Side-chain substitutions in a minibinder against a CinA domain protein

The target is a CinA C-terminal domain-containing protein from Alphaproteobacteria.

Target sequence: MQDMETGQRRLIAALRDSSLRLAAAESCTGGQLAALIARDVDLGPHLDRGFVVYSASSKCQLLGVARADVERSDAVNPEVAESLARGALAHSEADLAIGITGFCGPQQRDEEVGLVYLAAAARGGAFTAQQFHFGDIGRERVLDRTVAAALALLATLARGQRVTSLAAEAGGETG

Starting minibinder sequence: MEELIREFELKGRRVYVYYYEDEDGNPNYTIYIEPLDPDDPHYNPKHFGNISEEQVEEILEYLKEIL

In silico complex, binder last:
């Protein structure tokens, strides 16, 4: 289980001496990940932009998530997390992007509180995803665990990018 | 078309590495990392896709450091 401080340190270490840019697409965390990145003196220079796509329609309209995917399980599924990450890359100048969707509570119906899907994608094509079952531990704690997990997942993907000389190989984006 | 090329245990997790070639013939890899016990209340499977052979080795080395 990751805490925020450990996740921050690992992401800082993974990005050290690089010019990698980050984007975040956030549903349930509501912009908390982007804010945490922006306020950190070592991480802030790496932030390109954040997307808060709290509603189902905003996921479709802003980041191109398929309507069929947002309609399954109230957008809490691995396909949405992946589409959020890829959409954030497509609509930014970031080299790495992360997508977050989950049920952070309190429970309203029979949804699984604490179920969270994360996905992160790199402009060069590399991709990672992770599923979490944090439990019904309180909305604030689920949100905190989600942000910490997002930092850790980004760190893992960023670490994988170090073998590609990312500073020298900017994405070949033309559009 | 995916070929399992490595399967091993790492720090309480089962790791699978697959190889495939994309439509252009370029080598590509996928890593799956799963808790050994699927009934673990902290079941949190992770996977990586569309990565190179060098990225597989770097990611696996990093996981050894943090797990």
């Amino acid at each position: 289980m990751q805490d925020m401080e450990t996740g921050q340190r690992r992401l800082i270490a993974a990005l050290r001496d690089s010019s990698l840019r980050l984007a975040a697409a956030e549903s349930c965390t509501g912009g908390q990940l982007a804010a945490l990145i922006a306020r950190d003196v070592d991480l802030g220079p790496h932030l390109d932009r954040g997307f808060v796509v709290y509603s189902a329609s905003s996921k479709c309209q802003l980041l191109g998530v398929a309507r069929a995917d947002v309609e399954r399980s109230d957008a809490v599924n691995p396909e949405v997390a992946e589409s959020l990450a890829r959409g954030a890359l497509a609509h930014s100048e970031a080299d790495l992007a992360i997508g977050i969707t989950g049920f952070c509570g309190p429970q309203q119906r029979d949804e699984e509180v604490g179920l969270v899907y994360l996905a992160a994608a790199a402009r060069g094509g590399a991709f990672t995803a992770q599923q979490f079952h944090f439990g019904d531990i309180g909305r604030e704690r689920v949100l905190d665990r989600t942000v910490a997990a997002a930092l850790a997942l980004l760190a893992t993907l960023a670490r994988g990018q170090r073998v590609t000389s990312l500073a020298a190989e900017a994405g070949g984006e033309t559009g | 078309m995916e070929e399992l090329i490595r399967e091993f245990e790492l720090k309480g997790r089962r790791v699978y590495v697959y190889y495939y070639e994309d439509e252009d013939g370029n080598p590509n890899y996928t890593i799956y990392i799963e808790p050994l016990d699927p009934d673990d209340p902290h079941y949190n499977p992770k996977h990586f896709g569309n990565i190179s052979e060098e990225q597989v080795e770097e990611i696996l080395e990093y996981l050894k450091e943090i797990l």

All structures and binding effects described here are model predictions, and experiments might show otherwise.

The first mutant pairs E58->A with Y62->R and is predicted to bind far more loosely than the starting design. Both positions lie on the binder's helix, where E58 forms a salt bridge with target R159 and touches target V163, while Y62 rests against target T156 and R159. The mutant cannot be placed on the target reliably, so its contacts are unknown. Removing an acid and adding a positive charge beside R159 plausibly turns attraction into repulsion, although neither substitution can be blamed alone. The starting sequence remains the working design, on which further substitutions are made.

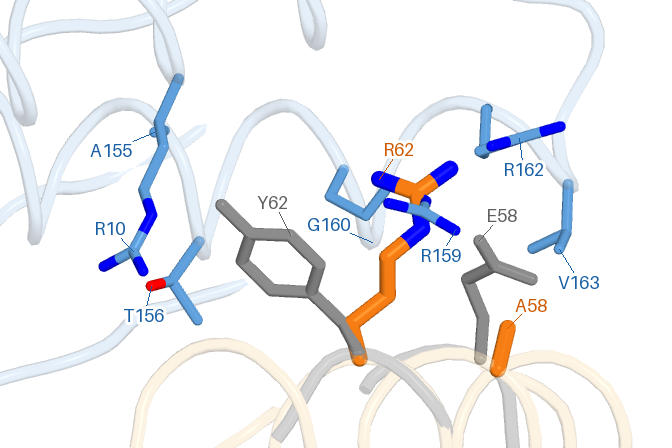
Y62->R and E58->A are laid onto the earlier design's pose near target T156, R159 and V163, with old side chains in gray, new ones in orange and target residues in blue. Here and below, any dashes link polar atoms that lie close in one sampled model; the text follows the consensus of the predictions, so the two can differ.

In the next mutant, K46->Y lowers predicted binding. On the binder's fourth strand, K46 lies against target Q130 and L153. Tyrosine adds a hydrogen bond to Q130 but loses L153, and the preceding binder loop gives up its backbone hydrogen bonds from N44 to target Q130 and from P45 to target Q131. The rigid ring may fit only at its neighbours' expense. K46 stays.

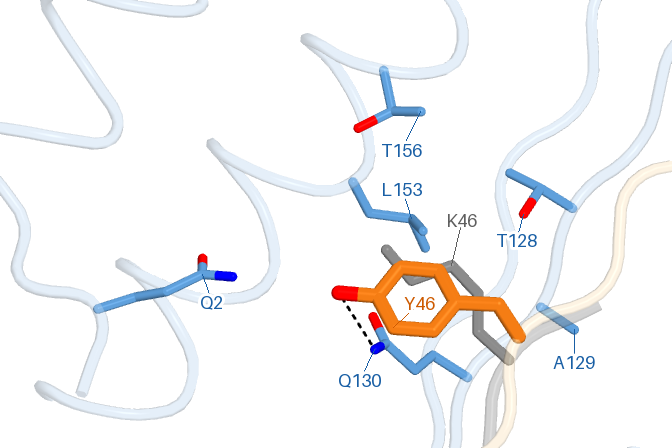
K46->Y is shown with target Q130, L153 and T156.

For N44->H together with I66->T, the prediction is that binding is essentially flat. In the binder's loop, histidine preserves the backbone hydrogen bond to target Q130 and the contact with F132, and also reaches target H133. Near the end of the binder's helix, threonine touches target R10 as isoleucine does. Both substitutions appear tolerated, unless their effects cancel, and neither is kept.

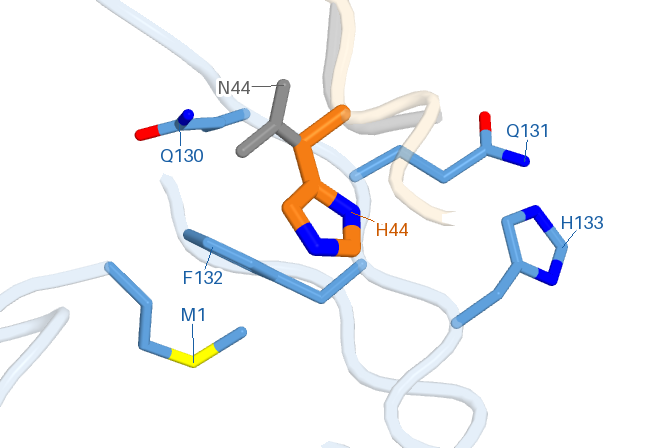
N44->H is shown beside target Q130, F132 and H133.

Carrying Y43->W, the binder is about unchanged in predicted binding. Either ring at this loop position only grazes target Q131 and H133, which may be why the larger one brings no advantage. Elsewhere, binder H42 gains a hydrogen bond to the backbone of target H133, and binder Q55 loses touch with target V163. The working design retains Y43.

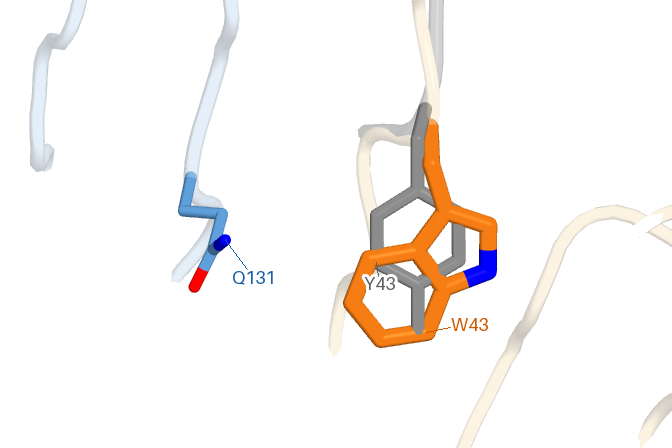
Y43->W is shown near target Q131.

The combination of K46->E and I66->M yields what is expected to be a much looser binder than the working design. The original residues touch target Q130 and L153 from the strand and target R10 from the helix, but no dependable bound arrangement emerges for their replacements. Either the charge reversal at 46 or the longer side chain at 66 could be responsible. Both are discarded.

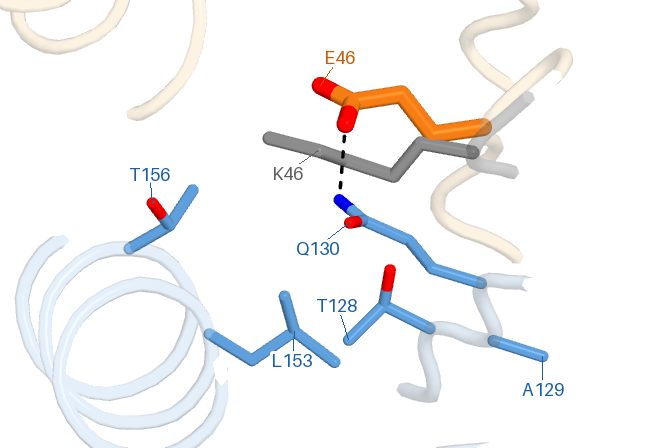
K46->E is shown with target T128, Q130 and L153.

With N50->D, modelled binding is looser than in the working design. On the binder's fourth strand, N50 sits against target G125 and hydrogen bonds to its backbone. Aspartate loses that bond and only brushes target R86, G125 and A126. The likely reason is that the asparagine amide can donate a hydrogen bond to a backbone carbonyl, which a carboxylate of similar shape cannot do. N50 is retained.

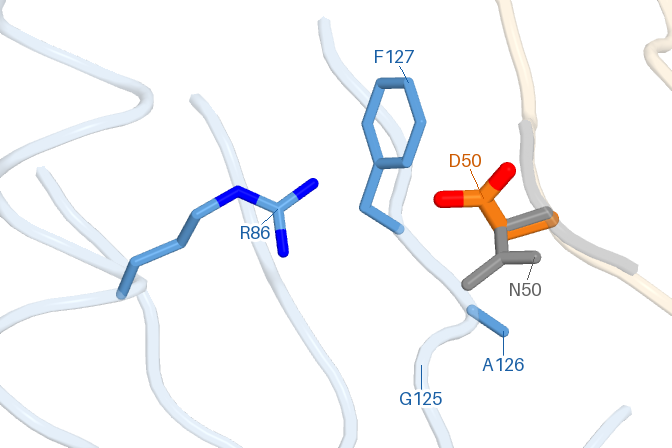
N50->D is shown beside target R86, G125 and A126.

Back at position 46, K46->M raises predicted binding. Methionine maintains the contact with target Q130 and lies against target T156 in place of L153, while binder Q55 loses its contact with target V163. Methionine is long and flexible like lysine but uncharged, so it probably costs less to withdraw from water, and unlike tyrosine it leaves the loop's hydrogen bonds intact. M46 enters the working design.

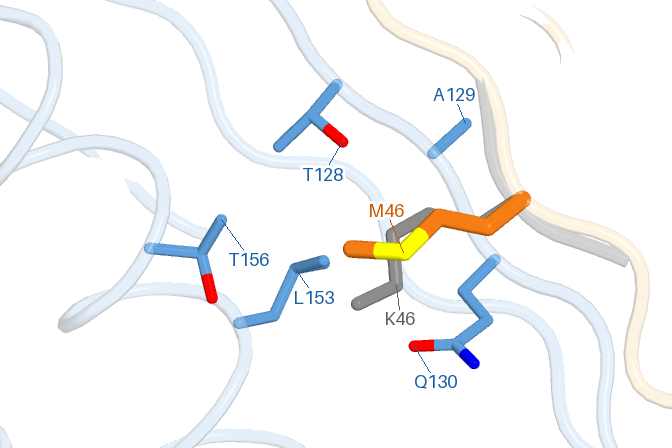
K46->M is shown among target Q130, L153 and T156.

For E54->Y with I59->M, computed binding is sharply down. In the working design these helix residues meet the end of a target helix, E54 at V163 and I59 at G160. The mutant has no trustworthy docked structure. Glycine allows a close approach, so larger or longer side chains may crowd this spot, but the two effects cannot be separated. Neither substitution is carried forward.

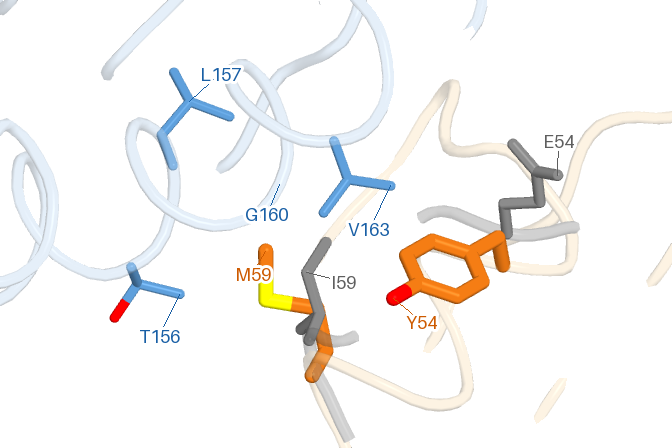
I59->M and E54->Y are shown near target G160 and V163.

Carrying I66->E, the binder is severely impaired in predicted binding. Glutamate maintains isoleucine's contact with target R10 and adds a salt bridge to it, while binder Y62 gains a contact with target A155. These apparent gains do not explain the result, and they show that a modelled salt bridge is no guarantee of improvement. The working design keeps I66.

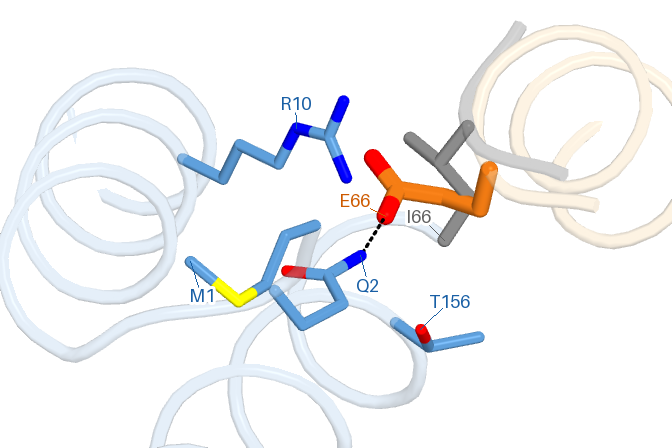
I66->E is shown with target M1, Q2 and R10.

When F48->M and E65->D are evaluated together, the result is a binder predicted to be looser than the working design. On the strand, methionine keeps phenylalanine's contacts with target T128 and T156 and reaches L157. On the helix, the shorter aspartate loses the salt bridge that E65 makes with target R159. The backbone hydrogen bond between binder P45 and target Q131 also disappears. The missing ring and the acid's shorter reach could each contribute, and the pair is dropped.

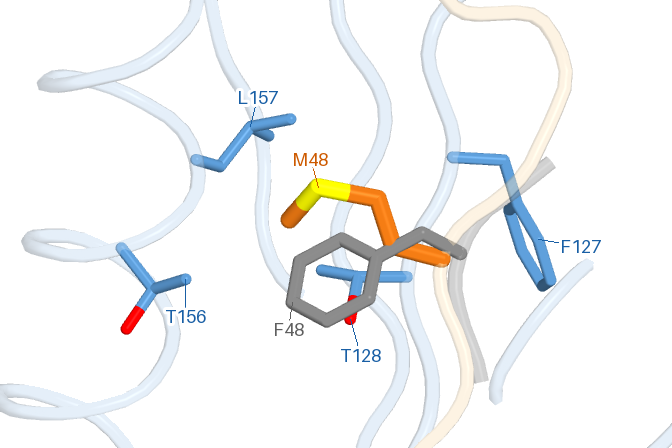
F48->M is shown with target T128, T156 and L157.

The mutant combining G49->E and I66->V is predicted to be tighter than the working design. Strand position 49 already pairs with target F127 through the backbone, and glutamate adds a side chain that lies against that residue. Valine stays in contact with target R10 and gains a backbone hydrogen bond to it. Binder H47 now rests on target A129 instead of F127, and binder L63 meets target T156 as M46 leaves it. Replacing glycine may steady the strand, and the smaller valine may let the helix settle, but the credit cannot be divided. Both join M46 in the working design.

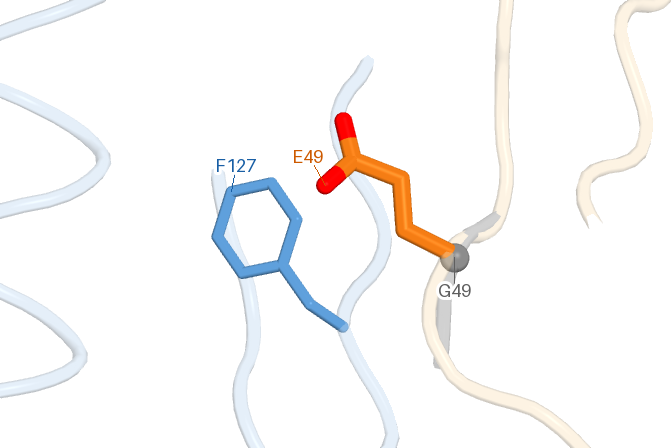
G49->E is shown beside target F127.

On this background, F48->Y lowers expected binding. The ring still contacts target T128 and T156 from the strand, and tyrosine adds a hydrogen bond to T156, but binder L63 loses its contact with that threonine. The new bond may not repay the cost of burying a hydroxyl and disturbing nearby packing. F48 stays.

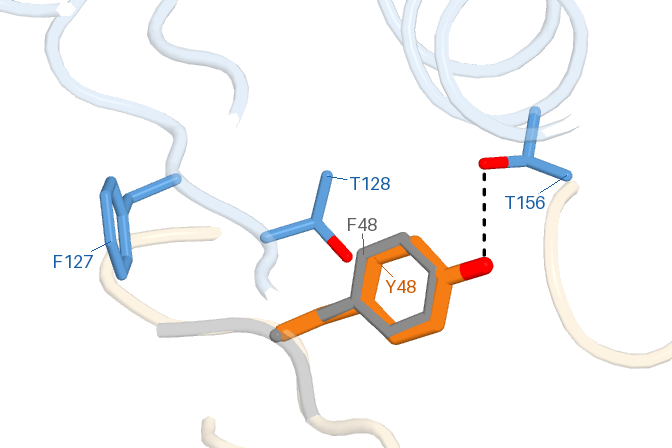
F48->Y is shown with target F127, T128 and T156.

The prediction for M46->R is that binding is down. Arginine remains against target Q130 and hydrogen bonds to it, while binder L63 again parts from target T156. Taken with the lysine and tyrosine results, this suggests that a flexible nonpolar side chain suits this strand position better than a polar partner for Q130. M46 is retained.

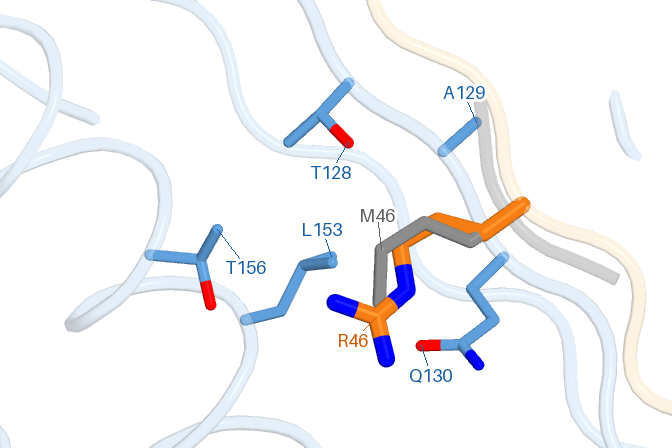
M46->R is shown near target Q130, L153 and T156.

Carrying E49->W, the binder is impaired in modelled binding relative to the working design. Tryptophan keeps both the backbone pairing and the packing with target F127, and spreads onto T128 and A129. However, binder N44 loses its backbone hydrogen bond to target Q130, and binder H47 no longer rests against target A129. The bulky ring seems to gain local contact by unsettling the strand further along. E49 stays.

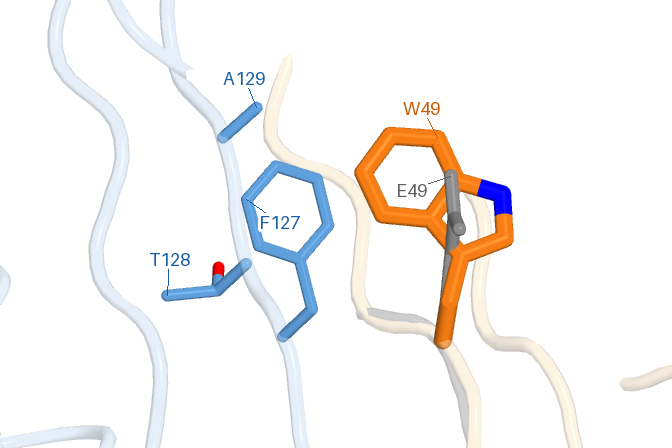
E49->W is shown along target F127, T128 and A129.

The next substitution evaluated is Y62->F, and the resulting binder is predicted to be looser than the working design. Phenylalanine keeps target T156 and R159 as neighbours and adds R10 and A155. Elsewhere, binder I59 and L63 lose their contacts with target G160 and T156, and binder N44 loses its hydrogen bond to target Q130. The tyrosine hydroxyl has no identified hydrogen-bond partner on the target, so it may act indirectly on how the helix sits. Y62 is kept.

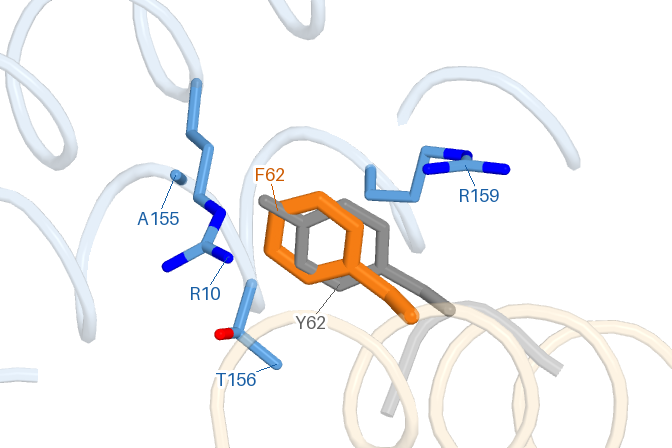
Y62->F is shown among target R10, A155, T156 and R159.

With E58->F, binding is expected to be looser than in the working design. The ring touches target R159 and V163 as glutamate does, but cannot form the salt bridge to R159. Further along the binder's helix, I59 and L63 lose target G160 and T156. This single substitution suggests that the charge at 58 matters beyond simple packing, in keeping with the earlier mutant that included alanine here. E58 remains.

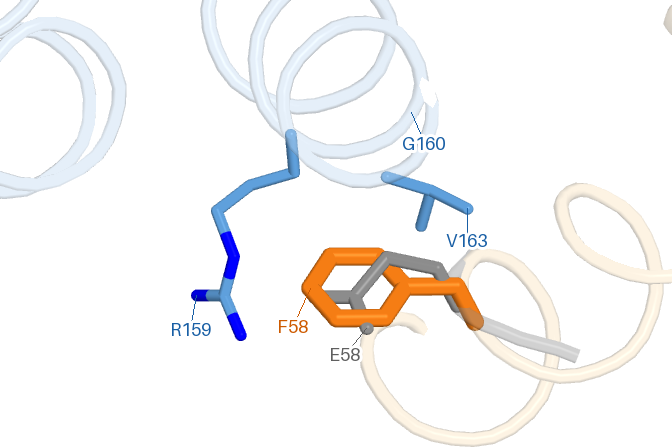
E58->F is shown beside target R159, G160 and V163.

Near the end of the helix, V66->F lowers computed binding. Phenylalanine still touches target R10, but the backbone hydrogen bond to it is gone, as is the contact between binder I59 and target G160. The ring is perhaps too large to let the helix lie as it does with valine, and V66 stays.

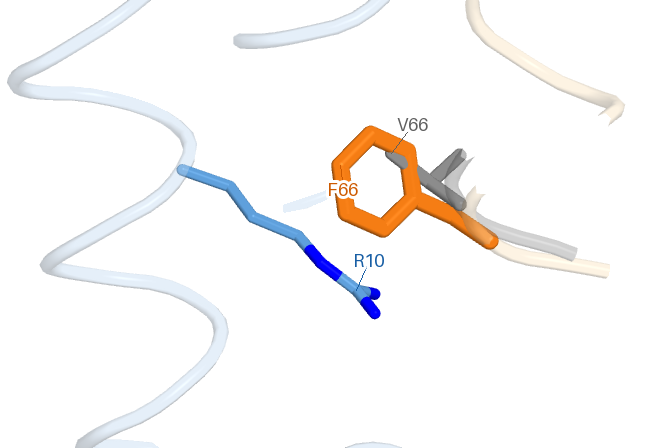
V66->F is shown next to target R10.

For E49->F, predicted binding is down. Phenylalanine reproduces glutamate's backbone pairing and packing with target F127, yet binder N44 loses its hydrogen bond to target Q130 and binder H47 its packing against target A129. Tryptophan brings the same losses, which strengthens the inference that aromatic bulk here disturbs the strand. The substitution is not adopted.

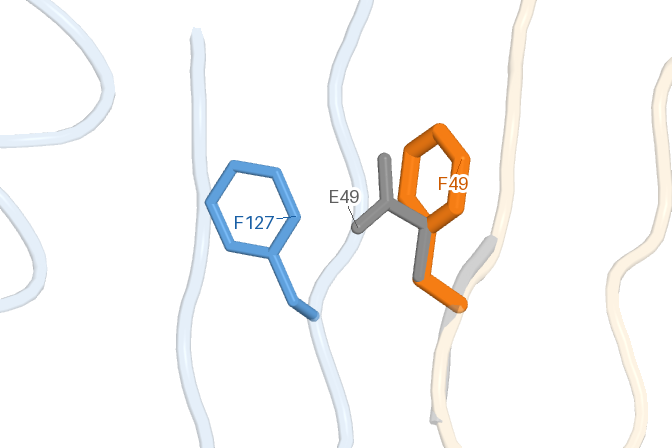
E49->F is shown next to target F127.

The best design overall therefore carries K46->M, G49->E and I66->V. It is predicted to bind far better than the starting design, and its interface is modelled with confidence.

Final minibinder sequence: MEELIREFELKGRRVYVYYYEDEDGNPNYTIYIEPLDPDDPHYNPMHFENISEEQVEEILEYLKEVL

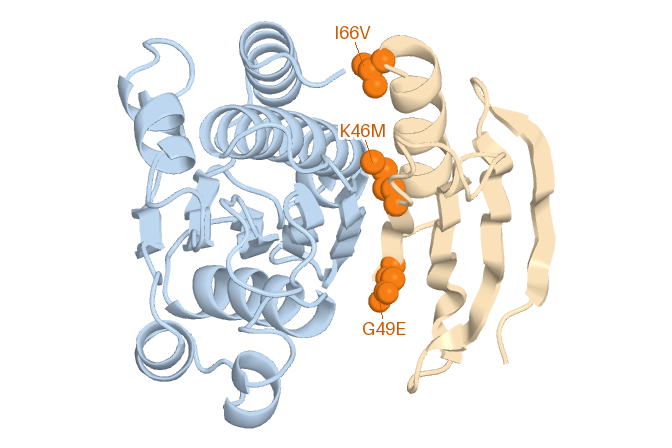
The whole final complex is shown with the target in pale blue, the binder in pale orange and the side chains that differ from the start as orange spheres.

Against this target, the predictions favor a binder whose loop and strand, from 44 to 51, run along the target strand from G125 to F132. Backbone hydrogen bonds join binder P45, H47 and E49 to target Q131, A129 and F127. The preferred binder side chains are a flexible, uncharged methionine at 46, a ring without a hydroxyl at 48, and a hydrogen-bond donor at 50 for the backbone of target G125. At 49, glutamate fares better than either aromatic residue tried, while loop positions 43 and 44 appear more permissive.

The binder's helix carries the rest of the interface, against target T156, R159, G160, V163 and R10. Here the predictions favor an acid at 58 facing R159, tyrosine at 62, and undisturbed aliphatic packing from I59 and L63. A compact branched residue suits 66, where glutamate and phenylalanine are disfavored, although valine's benefit is seen only together with E49. Above all, the predictions argue against trading established contacts for a new local one, since an added hydrogen bond or a larger ring repeatedly comes with losses elsewhere and weaker modelled binding.